A binder for acyl carrier protein from Candidatus Borkfalkia ceftriaxoniphila faces a surface where greasy side chains lie among acidic and polar ones. How can it cover the first kind without burying the second unpaired? We explore this with a nanobody, whose structures and binding effects are all computed, never measured.

Target: MEAENTVRNIVWQNCNGGEMPELDTELKDLNLDSLSFIAVIVGLEEAFGFEFKDEELNVYGYRTVRDLLSRVQKSREDITCII

Starting nanobody: EVQLVESGGGLVQPGGSLRLSCAASGYTISSLVMGWYRQAPGKGREFVAAIASRSIIMYADSVKGRFTISRDNSKNTVYLQMNSLRAEDTAVYYCAAFLLGVRGDDYWGQGTQVTVSS

Structure prediction before any mutation:
Amino acid sequence: MEAENTVRNIVWQNCNGGEMPELDTELKDLNLDSLSFIAVIVGLEEAFGFEFKDEELNVYGYRTVRDLLSRVQKSREDITCII
Amino acid sequence: EVQLVESGGGLVQPGGSLRLSCAASGYTISSLVMGWYRQAPGKGREFVAAIASRSIIMYADSVKGRFTISRDNSKNTVYLQMNSLRAEDTAVYYCAAFLLGVRGDDYWGQGTQVTVSS
């Protein structure tokens, strides 16, 4: 939905690939290097208003675009639970 | 257009230190993800460290605890402090930058040679 499309678009904006990636697309197949991965991280933090922990700043900790979405959705659940 | 100029490379003994600088022009570094890569002769380019618009910092495992990336926004410059240098750190070090929110854009400096030799 909105979060899914936002995550896919942020990844797409920061890769040198052709088409907008699907959720099951592996990040290694998008030619993301460490700098482009950090650009994705910054984009996600800004779009969803949270901060990744230092141990989460490892591109090898995420296999697919869906793994990034899952991490984003976890932060949104935490914000919702505060209310 | 972003232009990146590296400096500070040189010859140093094992265990020594060097500080690399990457001066950026054309954009404010707070709008960039900046970092360092290195390439030894006959090898592929290897990620070293990166710093983003906030305090997001990443290091390659091979340099953690020895290298420190930092930035000075007033000088539009990113630094790499390299301590406890080893022979395997010998390489050409490249400054690199990605524009946030601009698809596929990256920028590279010309490289600066670091040689660690006893």
């Amino acid at each position: 939905m909105e979060a899914e499309n936002t995550v896919r678009n942020i990844v797409w904006q920061n890769c040198n690939g052709g088409e907008m990636p699907e959720l099951d697309t592996e990040l290694k197949d998008l030619n993301l290097d460490s700098l482009s991965f950090i650009a994705v991280i910054v984009g996600l933090e800004e779009a969803f208003g949270f901060e990744f922990k230092d141990e989460e700043l490892n591109v090898y900790g995420y296999r697919t675009v869906r793994d990034l979405l899952s991490r984003v959705q976890k932060s949104r659940e935490d914000i919702t639970c505060i209310i | 257009e972003v232009q990146l100029v590296e400096s500070g490379g040189g010859l140093v003994q094992p265990g020594g230190s060097l500080r690399l600088s990457c001066a950026a022009s054309g954009y404010t570094i707070s709008s960039l993800v900046m970092g360092w890569y290195r390439q030894a002769p006959g090898k592929g380019r290897e990620f070293v460290a990166a710093i983003a618009s906030r305090s997001i910092i990443m290091y390659a495992d091979s340099v953690k605890g020895r290298f420190t990336i930092s930035r000075d926004n007033s000088k539009n410059t990113v630094y790499l402090q390299m301590n406890s240098l080893r022979a395997e750190d010998t390489a050409v070090y490249y400054c690199a930058a990605f524009l946030l929110g601009v698809r596929g854009d990256d920028y590279w400096g010309q490289g600066t040679q670091v040689t660690v030799s006893s």

Numbering runs sequentially along each chain, with no antibody scheme. Edits are always in the nanobody, and each variant is built on and compared with the best design so far.

## Variant 1: CDR1 and CDR2

Problem: The starting design has no reliable placement on the target, so its contacts are unknown. What is the predicted effect of V33L, A50V and I56D on binding?

Solution: Negative. This variant cannot be placed either, so contacts offer no explanation. We keep the starting design.

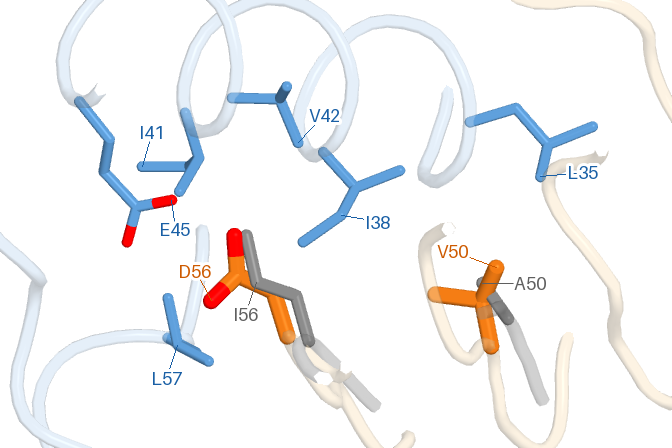
I56D and A50V with target Leu35, Ile38, Val42 and Glu45; old side chains are gray, new ones orange and target residues blue. Dashes in these pictures mark polar contacts in a single prediction; the text goes by what most predictions agree on, which may be fewer bonds.

## Variant 2: An aspartate in CDR3

Problem: D106I replaces an acid, whose contacts are still unknown, with a hydrocarbon. Would it hurt the predicted grip?

Solution: No, it would improve it. A credible complex appears, with Ile106 against target Asp33. The old aspartate probably repelled that like charge. We carry D106I forward.

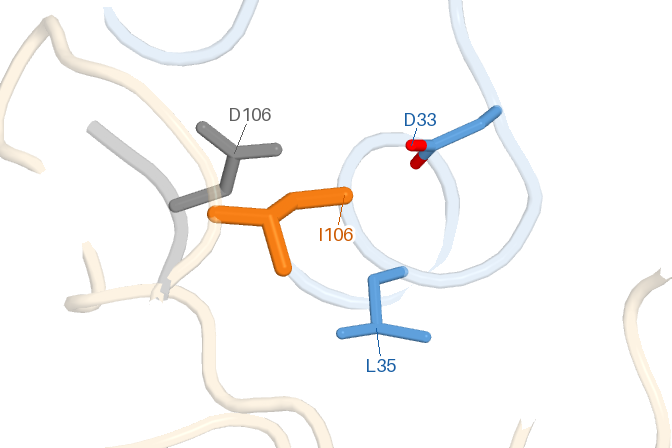
D106I with target Asp33 and Leu35.

## Variant 3: Modest substitutions

Problem: Consider A50S, R54K, A97V and I106V. Ala50 and Ala97 graze target Leu35, Arg54 forms salt bridges with target Glu45 and Glu51, and Ile106 meets target Asp33. Does the variant lose predicted affinity?

Solution: Yes, a great deal, and its placement becomes uncertain. Conservative edits can evidently be costly together, though we cannot single one out. We discard them.

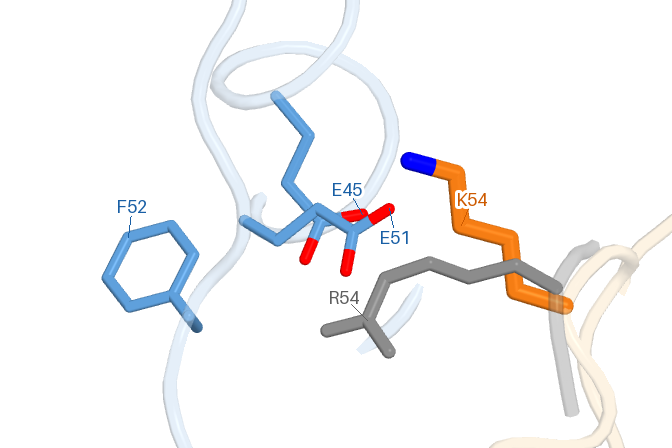
R54K with target Glu45, Glu51 and Phe52.

## Variant 4: Arginine and tyrosine in CDR2

Problem: Ser55 has no lasting contact, while Met58 lies against target Ser34 and Ile38. With S55R and M58Y, would you expect a stronger or weaker binder?

Solution: Stronger, by prediction. Arg55 pairs with target Glu45 and Glu51, as Arg54 gives up Glu45. Tyr58 covers target Leu57 and hydrogen-bonds to target Asn58, and framework Tyr37 gains a hydrogen bond to the target's Leu35 backbone. Charge pairing and the broad ring may both help. We keep both edits.

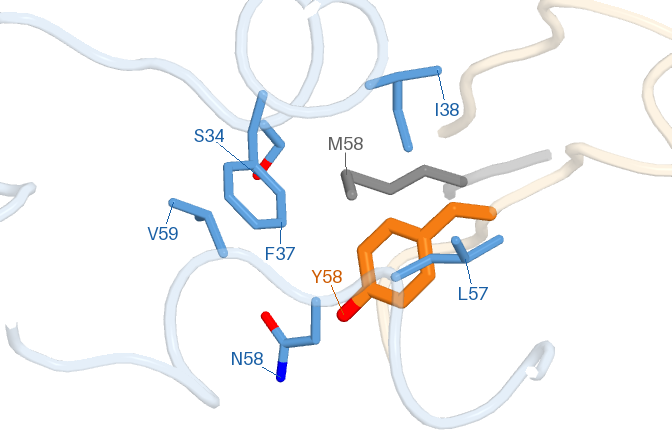
M58Y with target Ser34, Ile38, Leu57 and Asn58.

## Variant 5: Aromatics at 56 and 103

Problem: Ile56 brushes target Ile38, Val42, Glu45 and Leu57. Arg103 rests on target Trp12 and Gln13 and hydrogen-bonds to the backbone there and at Gly17. Would the modelled binding be better or worse after I56Y and R103W?

Solution: Far worse, with no trustworthy complex. Tryptophan cannot reproduce arginine's spread of hydrogen-bond donors, and either ring might crowd its site. Neither edit stays.

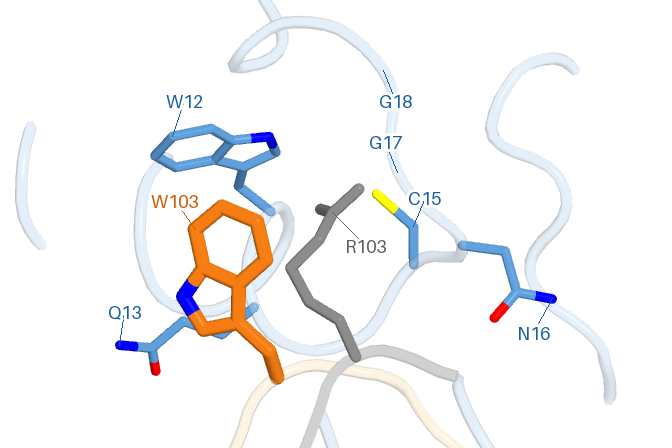
R103W with target Trp12, Gln13, Cys15 and Gly17.

## Variant 6: Moving arginines

Problem: Take R55S, I57R, L99R and L100P. Arg55 pairs with target Glu45 and Glu51, Ile57 and Leu99 skim target Leu57 and Asn14 respectively, and Leu100 covers target Ala39 and Val42. Is the variant predicted to hold on as well as before?

Solution: Yes, about as well. Ser55 loses the salt bridges, the new arginines touch little, and Pro100 keeps target Ala39. Tyr58 trades its hydrogen bond for contact with target Ile38. Either the salt bridges matter little or other changes offset them. The best design so far stands.

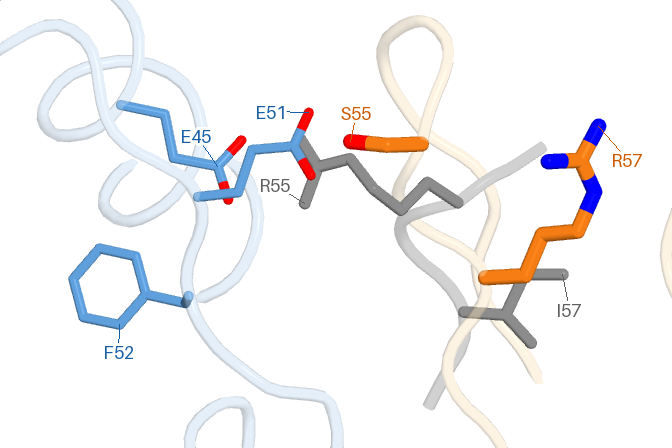
R55S and I57R with target Glu45, Glu51 and Phe52.

## Variant 7: A glycine in, a glycine out

Problem: Ile57 only grazes target Leu57, and the Gly101 backbone hydrogen-bonds to target Asn14. What do I57G and G101S do to predicted binding?

Solution: Negative, and strongly so; the docking is no longer dependable. Position 57 has already accepted arginine, so suspicion falls on Gly101, whose flexibility may shape the loop. A glycine could also loosen CDR2, however. We drop both.

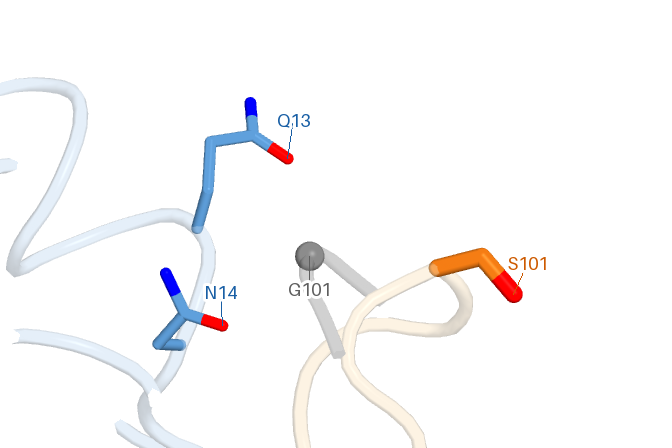
G101S, with the variant overlaid on the earlier design's pose, beside target Gln13 and Asn14.

## Variant 8: Positions 33, 102 and 103

Problem: Val33 nestles against target Leu35, Ile38 and Ala39, Val102 skims target Gln13 and Asn14, and Arg103 bonds to the target backbone around Trp12. Would V33I, V102Q and R103I hurt the modelled grip?

Solution: Yes, severely, leaving no convincing placement. Isoleucine at 103 has no side-chain donors, and at 33 it may overfill a snug space. All are discarded.

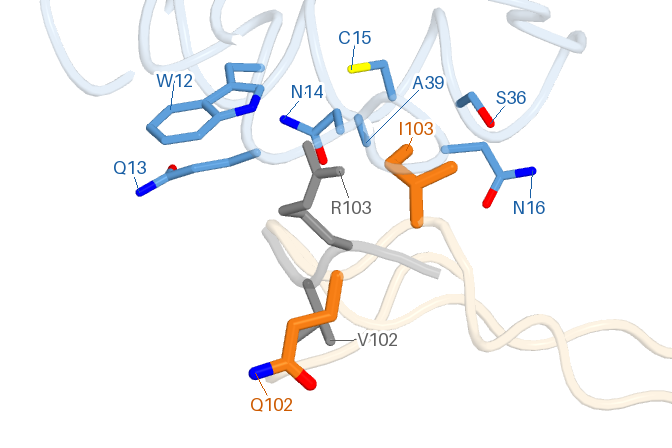
R103I and V102Q with target Trp12, Gln13, Asn14 and Cys15.

## Variant 9: Valine and glycines

Problem: Now try V33S, G101A and G104E. Val33 meets the target's greasy Leu35 patch, Gly101 bonds to target Asn14, and Gly104 brushes target Cys15 and Asn16. Is predicted affinity lost?

Solution: Yes, heavily, along with any clear binding position. Serine offers little to a hydrophobic patch, and replacing glycines may distort CDR3. We keep none of these.

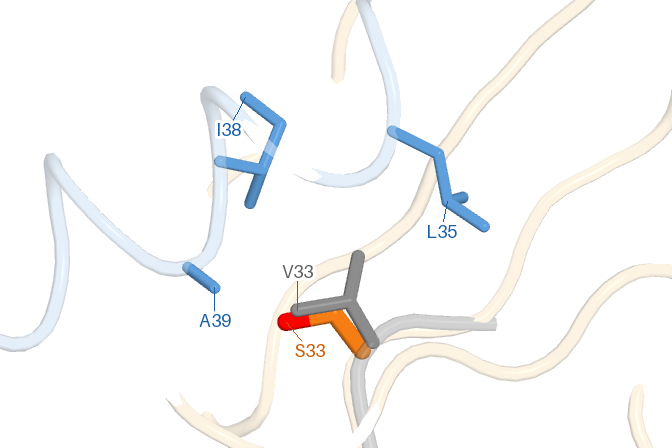
V33S, with the variant overlaid on the earlier design's pose, beside target Leu35, Ile38 and Ala39.

## Variant 10: Polar groups in CDR3

Problem: Phe98 lies across target Asn14, Leu35, Ser36 and Ala39, while Leu99 and Val102 lightly touch that same Asn14. With F98Y, L99R and V102S, would you predict a stronger or weaker binder?

Solution: Stronger. Tyr98 keeps the ring's contacts and adds a hydrogen bond to target Asn14. Arg99 makes no lasting contact, Ser102 remains peripheral, and Asp105 loses its bond to target Asn16. The tyrosine hydroxyl is a plausible cause, though not tested alone. All three edits go forward.

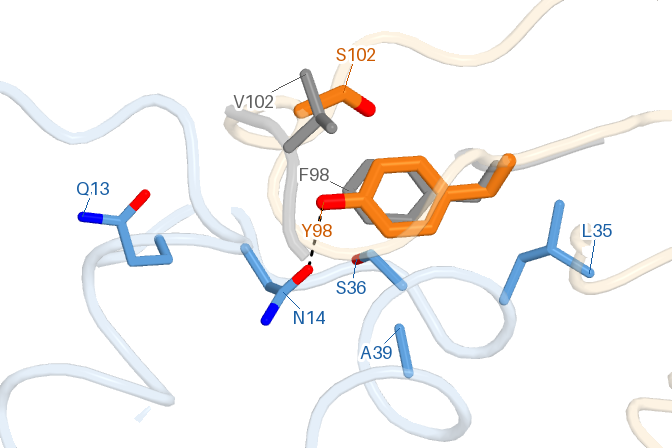
F98Y and V102S with target Gln13, Asn14, Leu35, Ser36 and Ala39.

## Variant 11: A glycine in CDR1

Problem: The nanobody's Gly35 just reaches the target's Leu35. Would predicted binding be better or worse after G35D?

Solution: Much worse, and the complex becomes doubtful. This edit stands alone, so the blame is clear. It probably forces a charge into a cramped, greasy space. Gly35 stays.

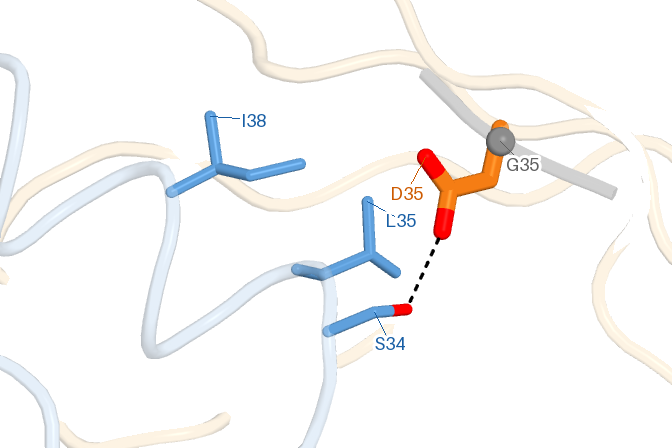
G35D with target Ser34, Leu35 and Ile38.

## Variant 12: Across all three loops

Problem: Consider G35P, I56T, Y58L and L100Y. Gly35 and Ile56 lightly touch target Leu35 and Ile38 respectively, Tyr58 engages target Leu57 and Asn58, and Leu100 covers target Ala39 and Val42. Does the modelled hold remain as good?

Solution: No, it is far poorer, with no dependable placement. Proline may disturb the strand at 35, or tyrosine may crowd position 100; we cannot separate the causes. The set is rejected.

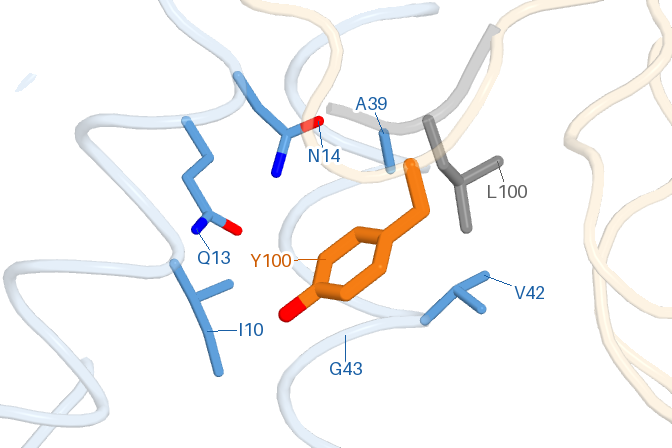
L100Y with target Asn14, Ala39 and Val42.

## Variant 13: Around the target's Asn14

Problem: Both Tyr98 and the Gly101 backbone hydrogen-bond to target Asn14. What is the computed effect of Y98F with G101I?

Solution: Negative, sharply so, and the placement is again uncertain. Earlier designs docked with Phe98, which makes a bulky side chain at 101 the likelier cause. Neither edit is kept.

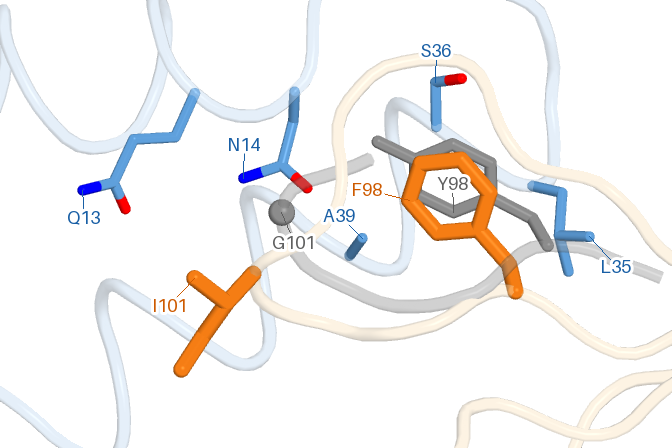
Y98F and G101I with target Gln13, Asn14, Leu35 and Ser36.

## Variant 14: Positions 56, 58, 103 and 105

Problem: Take I56A, Y58L, R103M and D105S. Ile56 brushes target Ile38 and its neighbors, Tyr58 engages target Leu57 and Asn58, Arg103 bonds to the target's Trp12 and Cys15 backbone, and Asp105 has no stable partner. Would the predicted grip suffer?

Solution: Yes, it would weaken, though the complex persists. Ala56 reaches less of the target, and Leu58 touches target Ile38 in place of Leu57 and Asn58. Met103 retains target Gln13 but cannot supply arginine's side-chain hydrogen bonds. These losses probably add up. We discard the edits.

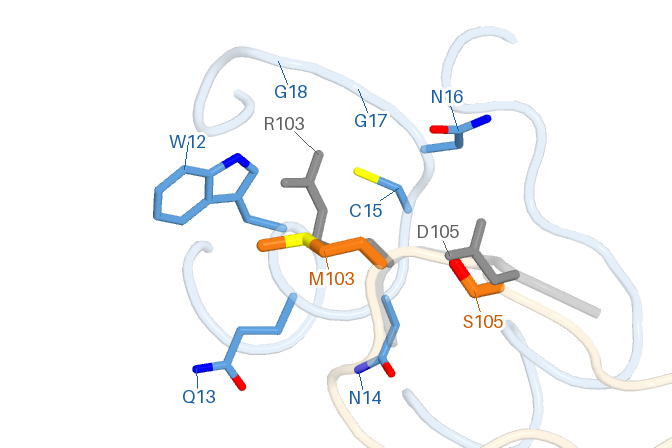
R103M and D105S with target Trp12, Gln13, Cys15 and Asn16.

## Variant 15: Positions 58, 98 and 100

Problem: Tyr58 meets target Leu57 and Asn58, Tyr98 spans target Asn14, Leu35, Ser36 and Ala39, and Leu100 covers target Ala39 and Val42. Do Y58W, Y98R and L100V cost predicted affinity?

Solution: Yes, greatly, although contacts remain plentiful. Trp58 adds target Ile38 but loses its hydrogen bond, and Val100 keeps leucine's partners. Arg98 bonds to target Asn14 and Ser36 but leaves Ala39, while Tyr37 and Ile106 stop resting on target Asp33. Contacts explain this only partly; burying a charge beside target Leu35 may be expensive. Nothing goes forward.

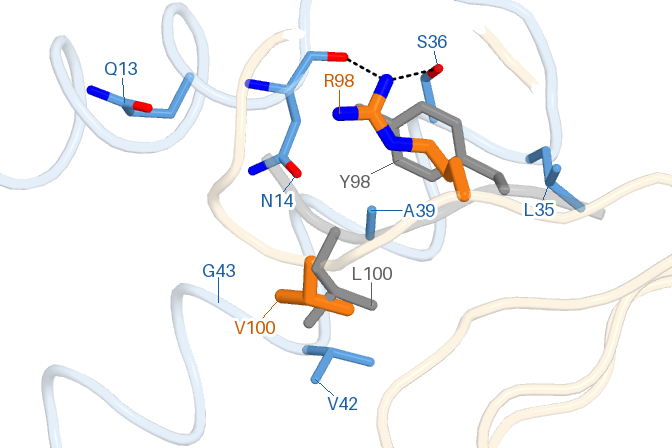
Y98R and L100V with target Asn14, Leu35, Ser36, Ala39 and Val42.

## Variant 16: Around the target's Leu35

Problem: Val33 and Tyr98 both press against target Leu35 and Ala39, and Ala97 grazes that leucine. With V33L, A97V and Y98N, should the model give a stronger or weaker binder?

Solution: Far weaker, with no settled position on the target. Asparagine cannot cover what the ring did, and the larger residues at 33 and 97 may crowd target Leu35. We reject all three.

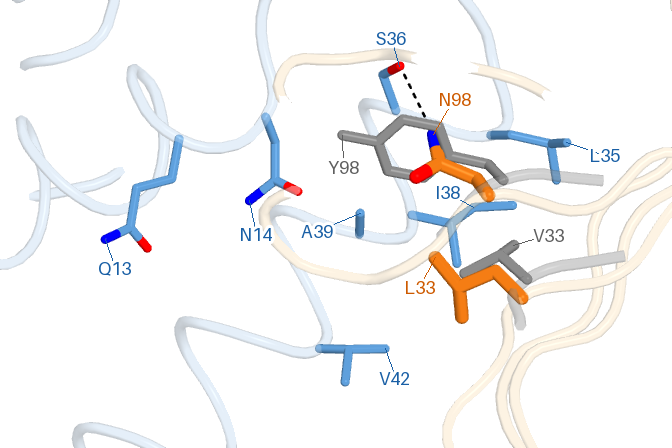
Y98N and V33L with target Asn14, Leu35, Ile38 and Ala39.

## Variant 17: Prolines, glycine and arginine

Problem: Consider T28P, S53G, I57R and L100P. Thr28 and Ser53 have no lasting contacts, Ile57 skims target Leu57, and Leu100 covers target Ala39 and Val42. Is predicted binding better or worse?

Solution: Better. Yet Pro28, Gly53 and Arg57 make no stable contact, Pro100 keeps only target Ala39, and Tyr58 loses its hydrogen bond. Contacts do not explain the gain; perhaps the loops adopt their bound shapes more readily. We keep all four edits.

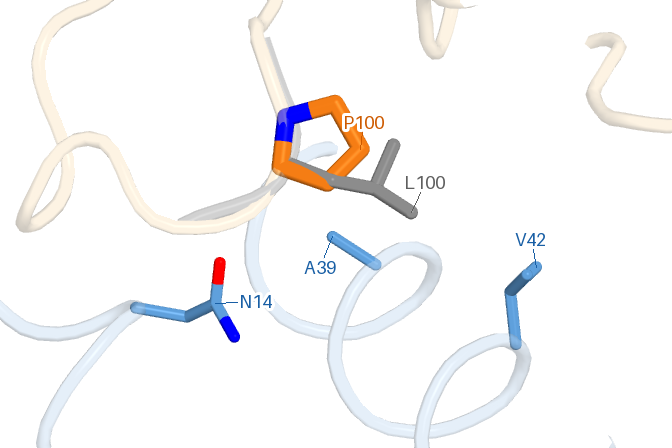
L100P with target Asn14, Ala39 and Val42.

## Variant 18: Threonine and proline in CDR3

Problem: Tyr98 spans the target's Leu35 patch and, like Gly101, hydrogen-bonds to target Asn14. After Y98T and G101P, is the variant expected to hold on as well as before?

Solution: No, far less well. Thr98 retains only target Leu35, and Pro101 rests on target Gln13. Ser102 picks up bonds to target Asn14, but Arg103 loses its bonds to the target's Cys15 and Gly17 backbone. The loop seems to rearrange without making up for these losses. Both edits are dropped.

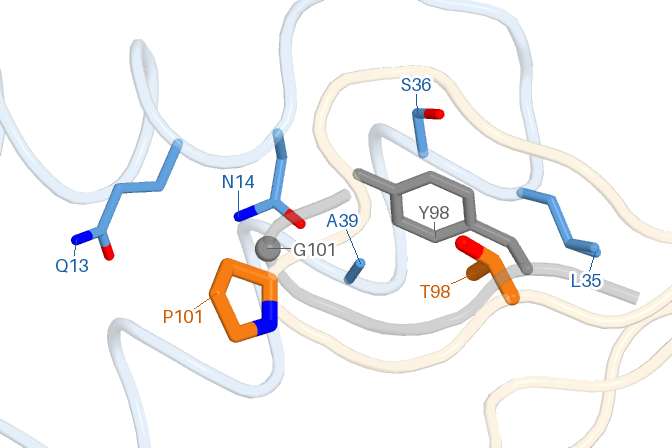
Y98T and G101P with target Gln13, Asn14, Leu35, Ser36 and Ala39.

## What this target asks of a binder

Variant 17 is the overall best, carrying T28P, S53G, S55R, I57R, M58Y, F98Y, L99R, L100P, V102S and D106I. It is predicted to bind far better than the start, through a confidently modelled interface.

Final nanobody: EVQLVESGGGLVQPGGSLRLSCAASGYPISSLVMGWYRQAPGKGREFVAAIAGRRIRYYADSVKGRFTISRDNSKNTVYLQMNSLRAEDTAVYYCAAYRPGSRGDIYWGQGTQVTVSS

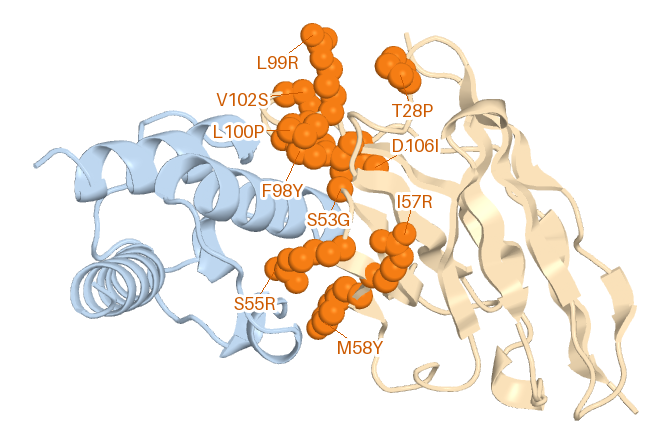
The final complex, with the target pale blue, the nanobody pale orange and side chains that differ from the start as orange spheres.

The predictions favor a close, largely hydrophobic fit over the target's Leu35, Ile38 and Ala39, supplied by the nanobody's Val33, Ile56, Pro100 and an aromatic ring at 98, with Gly35 leaving room. Tyrosine suits 98 because it also bonds to target Asn14, and Tyr58 extends the coverage to target Leu57 and Asn58. Framework Tyr37 and Phe47 meet target Asp33 and Ser34 respectively.

Around this center, the predictions favor glycine at 101 and arginine at 103, whose donors suit the target backbone from Trp12 to Gly17. Arg55 complements target Glu45, Glu51 and Asp54, although one variant managed without it.

The clearest things to avoid are acids at nanobody position 106, facing target Asp33, and at position 35, facing target Leu35. With less certainty, since the edits came in groups, the predictions also discourage replacing Val33, Gly101 or Arg103, or giving up the ring at 98.